Side-chain requirements for a minibinder against a Streptomyces NUDIX protein

The target is a NUDIX domain-containing protein from Streptomyces, and the sequence used may be one domain of it.

Target sequence: MSASVFFTDEHDRPVQLHSVYSPEHPWQWPGGTAETGERPWETAVRETAEETGLVVPGPPRLLAAVFGLPGPGFPSSTVTFVFDGGRLTGEQFASIVLAPEEHDELRALPLEQWRALMPVGDFDRLTAVMEARRSGMAAYVGAWDWDIGPDGPVTHAGEAAQ

Starting minibinder, 93 residues: NKLIKILEIIIKRIEATIKFVEKLEKAKTKEERDKAIDEFADEMKKINPKAKPENLKAYGRENPEKYLALKDKFPFYESYKKSLREIIKKAAQ

Backbone model:
């Protein structure tokens, strides 16, 4: 089980972190895998603090549950809970302290500018989360693929799907 | 409290980053630059056992300008460090 936190800036632009180690999913929300005994919100708060230095206030507000498809790169089914982190002030955004071993850059861009920077599945997920915040209804994202990157299917250990 | 320990790590990361960027600015040779990068990577490992110093060393050698650009954030880092210390202090009551 994994959990993530969705932020925007004050202008409702999605905030994402650039991964130094994931060419398949280069722009990410703060988040990660649960530790033993953690509930999803506990994972979300811990991972966000570790990766950004931000302390996300409660109560938990769920935006999406994302089902990850099993495949060669990730052989098990996964579920990720995405929580609402709200709108960051300019001062909060400027104060983000990245974990340099995981992320090297953050951006807040208008939604449509993200389309060219990520796989179609990532963009669809981002759109679903934005709509969930707007509507107040959590999304179910039934098909997420760990092995599809910006340039199409990616195999681990140098195997390419051509 | 796991969160308090993480906030302490963030404070130490801020402090180490400021020191590192200041050394990186003053470096006049590749050797001085690479030494500053290696010291920063080793410090990150001391602060957080999950850190991977070899990856940080490689990244820093390829992208030193990204670390130098952090200097513009230092006033915000100092202010935020103060706020984190208040949170930690309040939680100890």
């Amino acid at each position: 089980m994994s959990a993530s936190v969705f932020f925007t800036d004050e202008h409702d632009r999605p905030v994402q972190l650039h991964s130094v180690y994931s060419p398949e999913h280069p722009w990410q929300w703060p988040g990660g895998t649960a530790e033993t005994g953690e509930r999803p919100w506990e994972t979300a708060v811990r991972e966000t603090a570790e990766e950004t230095g931000l302390v996300v206030p409660g109560p938990p507000r769920l935006l999406a549950a994302v089902f990850g498809l099993p495949g060669p790169g990730f052989p098990s089914s996964t579920v990720t809970f995405v929580f609402d982190g709200g709108r960051l002030t300019g001062e909060q955004f400027a104060s983000i302290v990245l974990a340099p071993e995981e992320h090297d850059e953050l951006r807040a861009l208008p939604l449509e500018q993200w389309r060219a920077l990520m796989p179609v599945g990532d963009f669809d997920r981002l759109t679903a989360v934005m709509e969930a915040r707007r509507s107040g209804m959590a999304a179910y994202v039934g098909a997420w693929d760990w092995d599809i990157g910006p340039d199409g299917p990616v195999t681990h250990a140098g195997e390419a799907a051509q | 409290n796991k969160l308090i320990k993480i906030l302490e790590i963030i404070i130490k990361r801020i402090e180490a980053t400021i020191k590192f960027v200041e050394k990186l600015e003053k470096a006049k040779t590749k050797e001085e630059r690479d030494k500053a990068i290696d010291e920063f990577a080793d410090e990150m490992k001391k602060i957080n056992p999950k850190a991977k110093p070899e990856n940080l060393k490689a990244y820093g050698r390829e992208n030193p300008e990204k670390y130098l650009a952090l200097k513009d954030k230092f006033p915000f880092y100092e202010s935020y460090k103060k706020s984190l210390r208040e949170i930690i202090k309040k939680a100890a009551q």

The site on the target includes a helical face bearing Arg46, Ala49 and Glu50, the loop from Gly53 to Val55, and a stretch of helix, loop and strand from Glu91 to Leu106. Nonpolar residues such as Val20, Val97 and Pro100 share this surface with acidic ones such as Glu35, Glu38, Glu101 and Asp104.

Each candidate is made from the current lead, initially the starting design, and is compared with it. Mutated residues always belong to the binder. All structures and all gains or losses in binding are computational predictions, untested by experiment.

1. The first candidate combines Arg13→Gln, Asn55→Gln and Phe76→Met. Arg13, in helix 1, hydrogen-bonds to the backbone of target Glu50 and lies against Val97 and Ala99. Asn55, in helix 3, has no steady partner, and Phe76, in helix 4, touches target Ala94. The candidate ranks far lower and cannot be placed reliably on the target. Loss of the arginine's reach is a plausible cause, although the three effects cannot be separated.

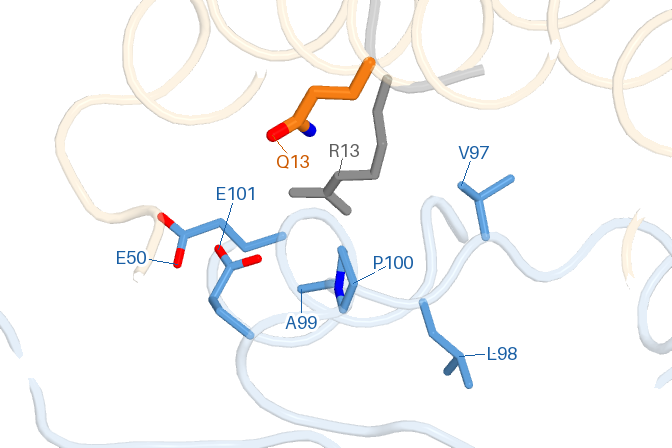
Arg13→Gln overlaid on the starting pose, with the old side chain in gray, the new in orange, and target Glu50 and Val97 to Glu101 in blue. Here and below, any dashes link polar atoms that lie close in one sampled model; the description keeps to bonds found in a majority of the models.

2. Asn55→Arg puts a long, positive side chain at the helix 3 position that lacks a steady contact. The candidate is predicted to bind far better and becomes the current lead. Arg55 rests against target Val20, Tyr21 and Glu101 and hydrogen-bonds to the Glu101 backbone, while binder Lys50 gains a salt bridge to target Glu50. Arginine probably spans a gap that asparagine cannot, bringing its charge into an acidic region.

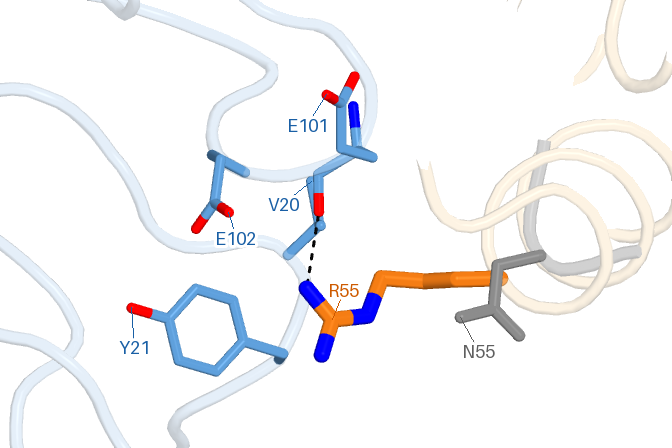
Asn55→Arg with target Val20, Tyr21, Glu101 and Glu102.

3. Ala51→Val, Arg55→Asn and Tyr77→Met are made together. Ala51, in a loop, only grazes target Glu101, Arg55 holds the contacts just described, and Tyr77, in helix 4, leans on target Val97. The combination is predicted to be severely damaging, and no dependable binding geometry emerges. Reversing the previous gain probably contributes, but the starting design docks with Asn55, which suggests a further cost from at least one other mutation.

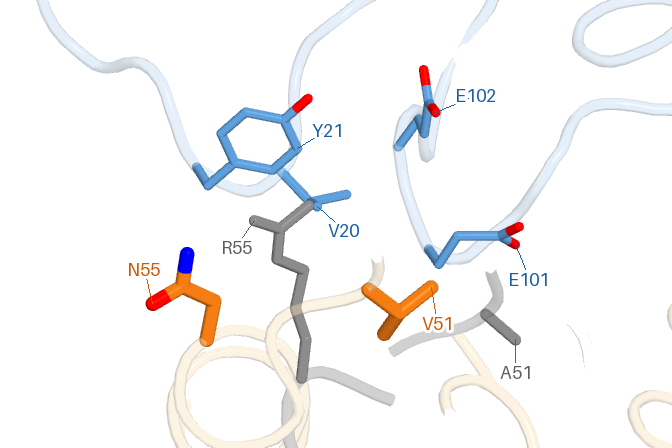
Arg55→Asn and Ala51→Val with target Val20, Tyr21, Glu101 and Glu102.

4. Tyr80→Leu replaces a helix 4 residue that hydrogen-bonds to the backbone of target Gly53 and contacts Gly53, Ser95 and Val97. The modelled interface deteriorates sharply. Leucine retains only Val97, the binder shifts, and its Lys2 loses salt bridges to target Glu35 and Glu38. Tyrosine's ring and hydroxyl seem to hold the binder in register in a way that a shorter aliphatic group cannot.

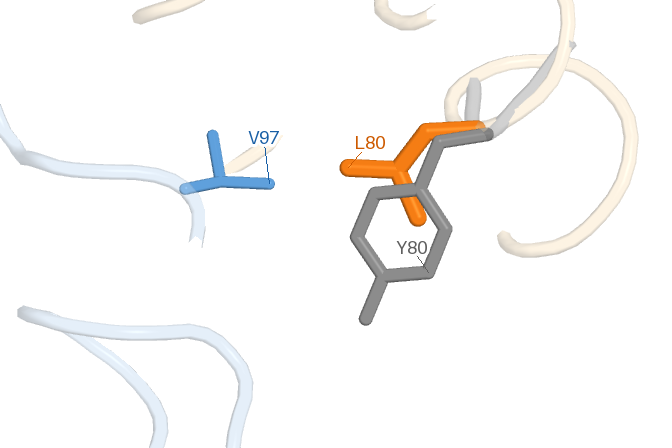
Tyr80→Leu beside target Val97, with the earlier binder overlaid on the new pose.

5. Arg13→Met exchanges the arginine that meets the target's Glu50 backbone and Ala99 for a flexible, uncharged residue. Predicted binding is far worse, and the binder finds no well-defined position. Methionine offers nonpolar surface but cannot donate a side-chain hydrogen bond, so the guanidinium group appears to matter, through that bond, its charge or both.

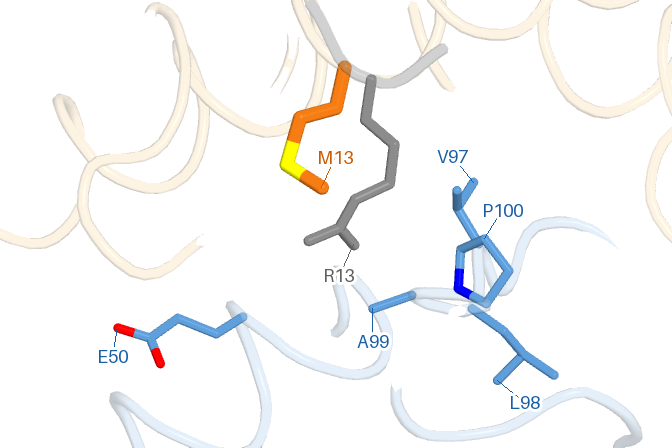
Arg13→Met with target Glu50 and Val97 to Pro100.

6. Lys2→Glu reverses a charge in helix 1, where the lysine pairs with target Glu35 and Glu38 but also lies against the positive Arg46. This candidate ranks much lower. Glu2 has no lasting contact, and the binder moves, parting its Leu7 from target Val55 and its Ile10 from target Gly53 and Val97. The target's glutamates presumably outweigh its arginine in setting the preferred charge here.

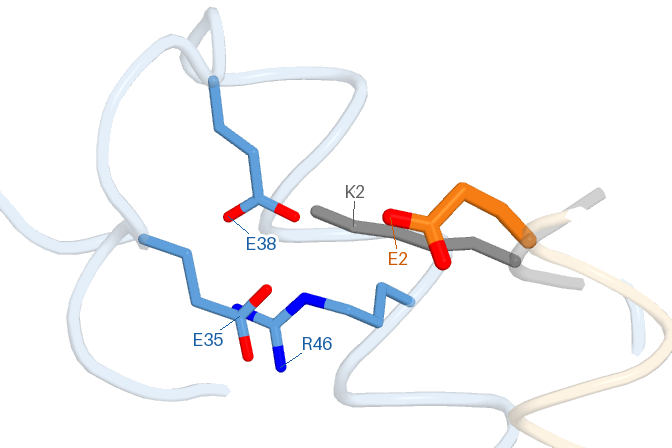
Lys2→Glu with target Glu35, Glu38 and Arg46.

7. Arg13→Ile places a branched hydrocarbon where arginine reaches the target's Glu50 backbone and Ala99. The mutation is predicted to be highly damaging and leaves the arrangement of the complex uncertain. Like methionine, isoleucine has neither the charge nor the donor groups, which supports the inference that nonpolar contact alone is insufficient here.

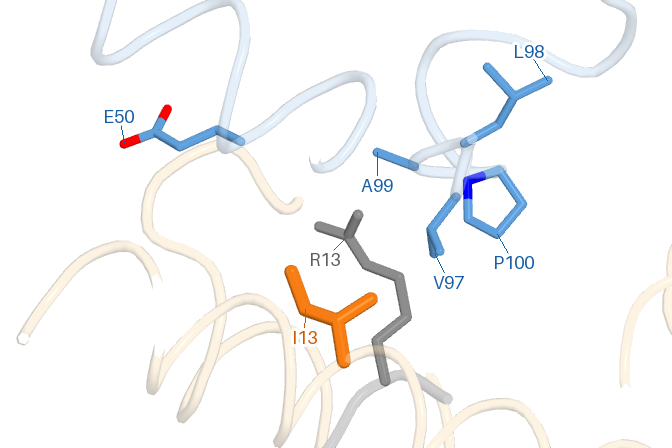
Arg13→Ile with target Glu50 and Val97 to Pro100.

8. Ile14→Lys alters the next residue of helix 1, which sits against target Val97. The candidate is predicted to bind much worse, with no reliable docking mode. The likely difficulty is that lysine removes a hydrophobic contact and brings a charge to a valine that cannot compensate for its lost water. Even at an acidic site, positive charge seems to need a suitable local partner.

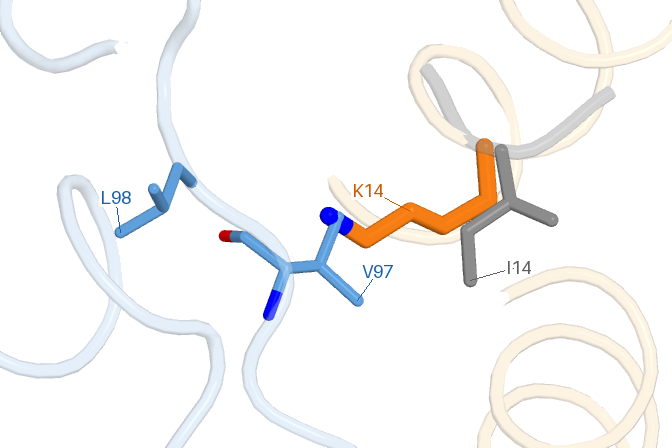
Ile14→Lys overlaid on the lead's pose, with target Val97 and Leu98.

9. This candidate carries Lys50→Arg, Tyr59→Phe and Lys73→Glu. Loop residue Lys50 pairs with target Glu35 and Glu50, close to Arg46. Tyr59, in helix 3, touches target Val20 and hydrogen-bonds to Asp104, and Lys73, in helix 4, hydrogen-bonds to the backbone of target Ala94. The set ranks far lower and yields no trustworthy complex. Removing the donors at 59 and 73 may be responsible, as may a bulkier cation near target Arg46, but no cause is isolated.

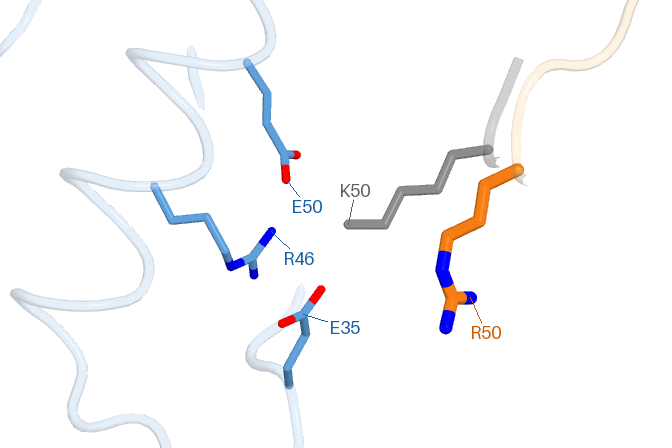
Lys50→Arg overlaid on the lead's pose, with target Glu35, Arg46 and Glu50.

10. Lys73→Arg keeps the charge of the residue bonded to the target's Ala94 backbone while changing its end group. The modelled interface improves, and the mutation joins Arg55 in the current lead. Arg73 hydrogen-bonds to the backbones of both target Phe93 and Ala94 and rests on Ala94. Binder Arg13 also gains a bond to the target's Val97 backbone. The broad guanidinium probably suits the neighboring carbonyls at the end of this target helix better than a single amine does.

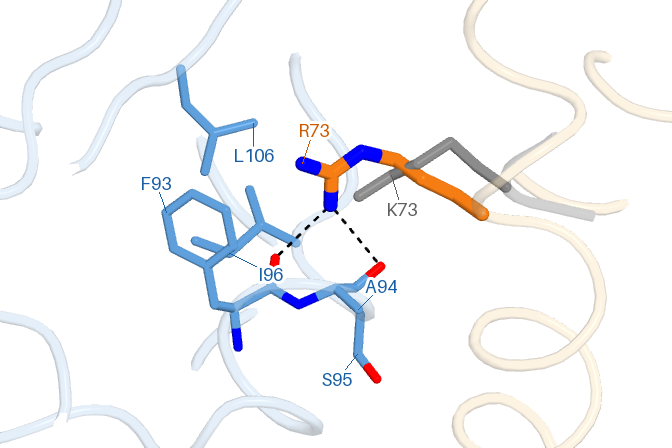
Lys73→Arg with target Phe93 to Ile96 and Leu106.

11. Arg73→Thr substitutes a small polar residue for the arginine bonded to target Phe93 and Ala94. It is predicted to be very damaging, and the binder's placement becomes unclear. Threonine can donate a hydrogen bond, but it is uncharged and probably too short to reach those backbone groups.

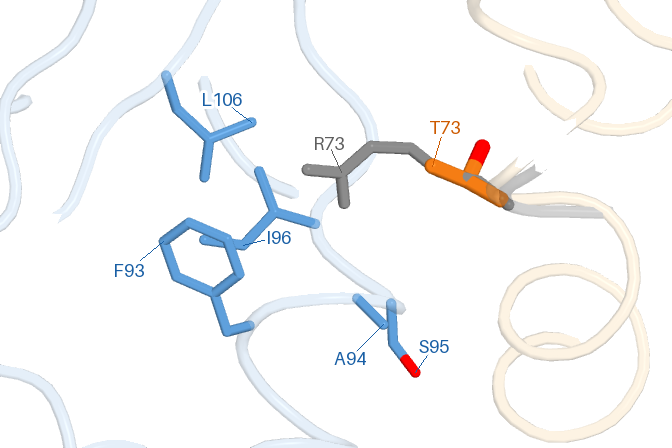
Arg73→Thr overlaid on the lead's pose, with target Phe93 to Ile96 and Leu106.

12. Leu7→Met and Ile10→Val in helix 1 accompany Tyr77→Asp. Leu7 touches target Val55, Ile10 touches target Gly53 and Val97, and Tyr77 now covers target Ser95 and Val97 while bonding to the Ile96 backbone. The modelled interface deteriorates greatly. In a shifted pose, Met7 meets target Gly53, Val10 only brushes the surface, and Asp77 has no steady partner. Replacing an aromatic ring with a short carboxylate beside target Val97 is a plausible cause, although the helix 1 changes may contribute.

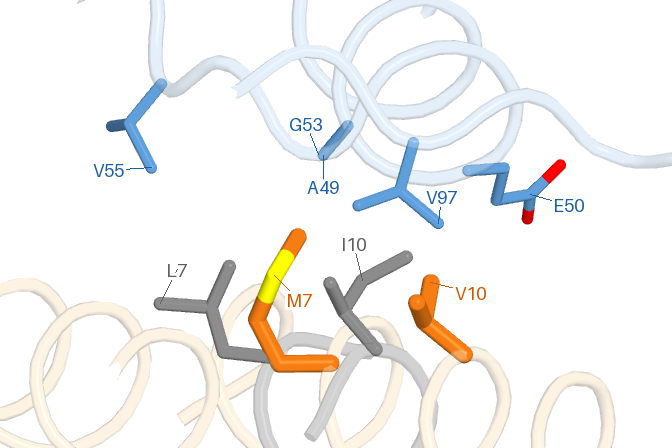
Ile10→Val and Leu7→Met with target Ala49, Glu50, Gly53, Val55 and Val97.

13. Tyr77→Met alone replaces the tyrosine engaging target Ser95, Ile96 and Val97 with a nonpolar chain. The candidate ranks far below the current lead. Methionine keeps the Val97 contact but loses Ser95 and the Ile96 backbone bond, and a new salt bridge from binder Lys66 to target Asp104 does not compensate. Hydrophobicity alone thus seems inadequate, though the roles of ring and hydroxyl remain unseparated.

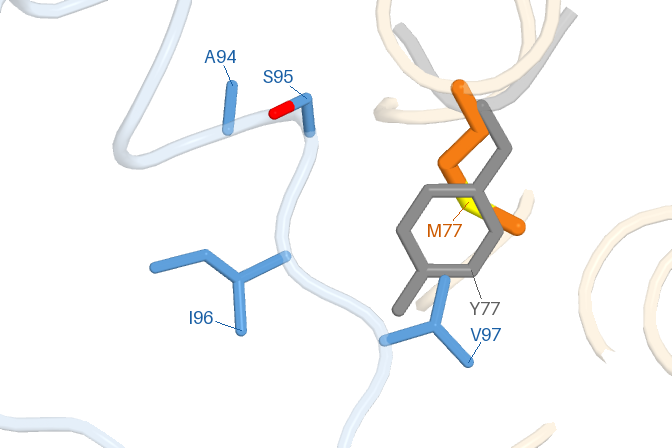
Tyr77→Met with target Ala94 to Val97.

14. Lys50→Ala, Lys52→Gln and Leu56→Gly affect the binder's loop and helix 3. Lys50 pairs with target Glu35 and Glu50, Lys52 touches target Glu101 and pairs with Glu102, and Leu56 covers target Pro100 and Glu101. Binding is predicted to be far worse, with no settled orientation. The mutations remove charge and packing together, and glycine may also loosen the helix, so the loss cannot be assigned to any one.

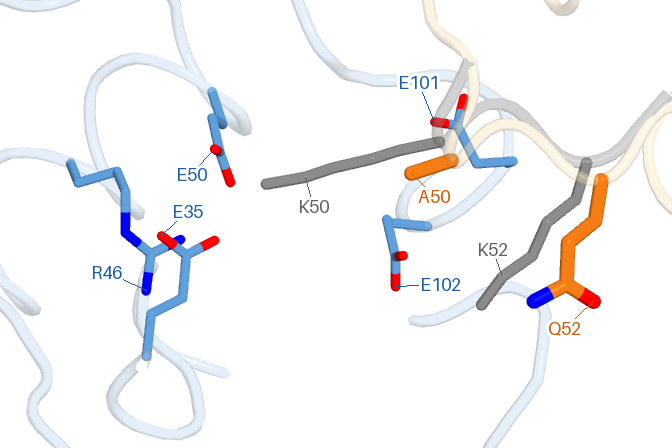
Lys50→Ala and Lys52→Gln overlaid on the lead's pose, with target Glu35, Arg46, Glu50, Glu101 and Glu102.

15. Ile10→Val is combined with Met44→Gln and Phe76→Tyr. Ile10 contacts target Gly53 and Val97, Met44 in helix 2 has no steady contact, and Phe76 lies on target Glu91 and Ala94. The combination is predicted to be advantageous, and all three mutations enter the current lead. Val10 and Tyr76 keep their predecessors' partners, while Gln44 reaches target Pro100. Binder Arg55 and Lys66 gain salt bridges to target Glu102 and Asp104 respectively, although binder Lys52 loses its bridge and Arg13 its bond to target Val97. The added contacts may explain the gain, but no single mutation can be credited.

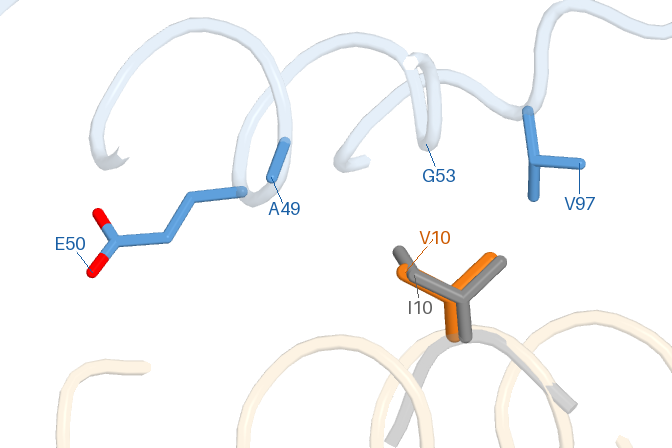
Ile10→Val with target Ala49, Glu50, Gly53 and Val97.

16. Arg73→Tyr puts an aromatic residue where arginine bonds to the backbones of target Phe93 and Ala94. The result ranks much lower. Tyrosine still touches Ala94 but makes neither bond, and binder Tyr76 and Tyr77 lose target Glu91 and Ser95 respectively. Taken with lysine and threonine, this suggests that the position favors a long, positive donor over bulk alone.

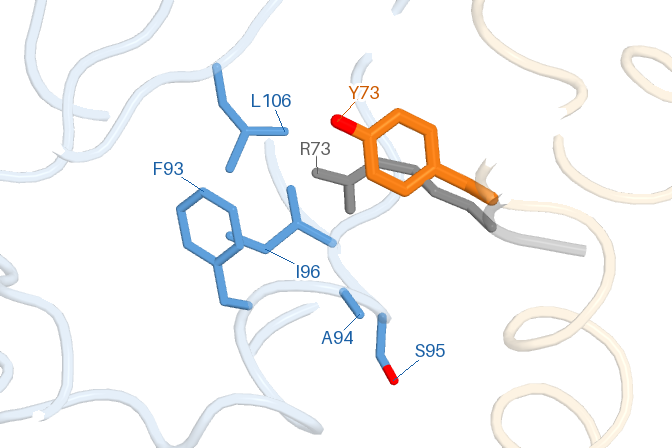
Arg73→Tyr with target Phe93 to Ile96 and Leu106.

17. Tyr80→Phe removes only the hydroxyl from a residue that bonds to the target's Gly53 backbone and touches Gly53 and Ser95. The candidate is predicted to bind worse and is not kept. Phenylalanine retains both packing partners and adds target Leu54 and Val97, but the hydrogen bond is gone. That bond appears to be worth more than the extra packing, while the milder loss than with leucine, albeit in a different lead, suggests that the ring also contributes.

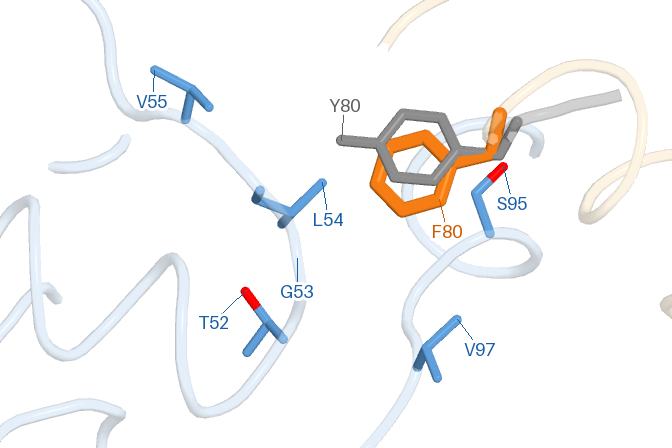
Tyr80→Phe with target Thr52 to Val55, Ser95 and Val97.

The best design overall is candidate 15, which carries Ile10→Val, Met44→Gln, Asn55→Arg, Lys73→Arg and Phe76→Tyr. It is predicted to bind far better than the starting design, and its interface is modelled with confidence.

Final sequence: NKLIKILEIVIKRIEATIKFVEKLEKAKTKEERDKAIDEFADEQKKINPKAKPERLKAYGRENPEKYLALKDRFPYYESYKKSLREIIKKAAQ

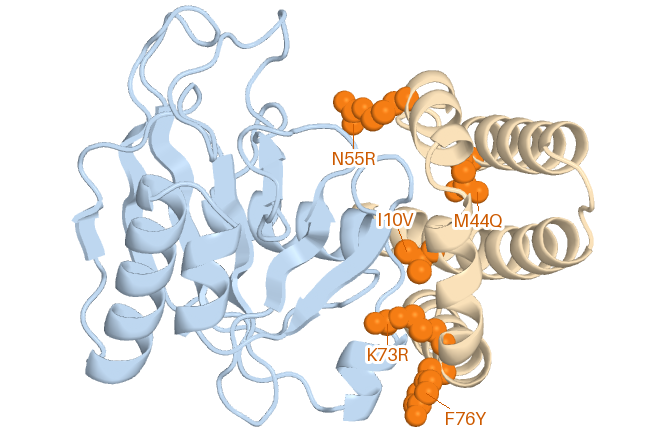
The whole final complex, with the target in pale blue, the binder in pale orange and side chains that differ from the start as orange spheres.

The predictions favor a binder whose long side chains hydrogen-bond to the target's backbone while packing against the nearby surface. Arginine is preferred at binder position 13 for target Glu50, at 55 for target Glu101, and at 73 for target Phe93 and Ala94. Tyrosine is preferred at 77 and 80, for target Ile96 and Gly53 respectively. Single mutations also support a nonpolar residue at 14, against target Val97, and a positive one at 2, beside target Glu35 and Glu38.

The evidence is weaker for binder Lys50, Lys52, Leu56 and Tyr59, which supply salt bridges, packing and a hydrogen bond but are mutated only in groups. Likewise, Val10, Gln44 and Tyr76 are favored only as a set. The predictions argue against shortening or neutralizing the three arginines, putting an acid at position 2 or a lysine at 14, and trading the tyrosines at 77 and 80 for purely nonpolar residues, even where the replacement touches more of the target.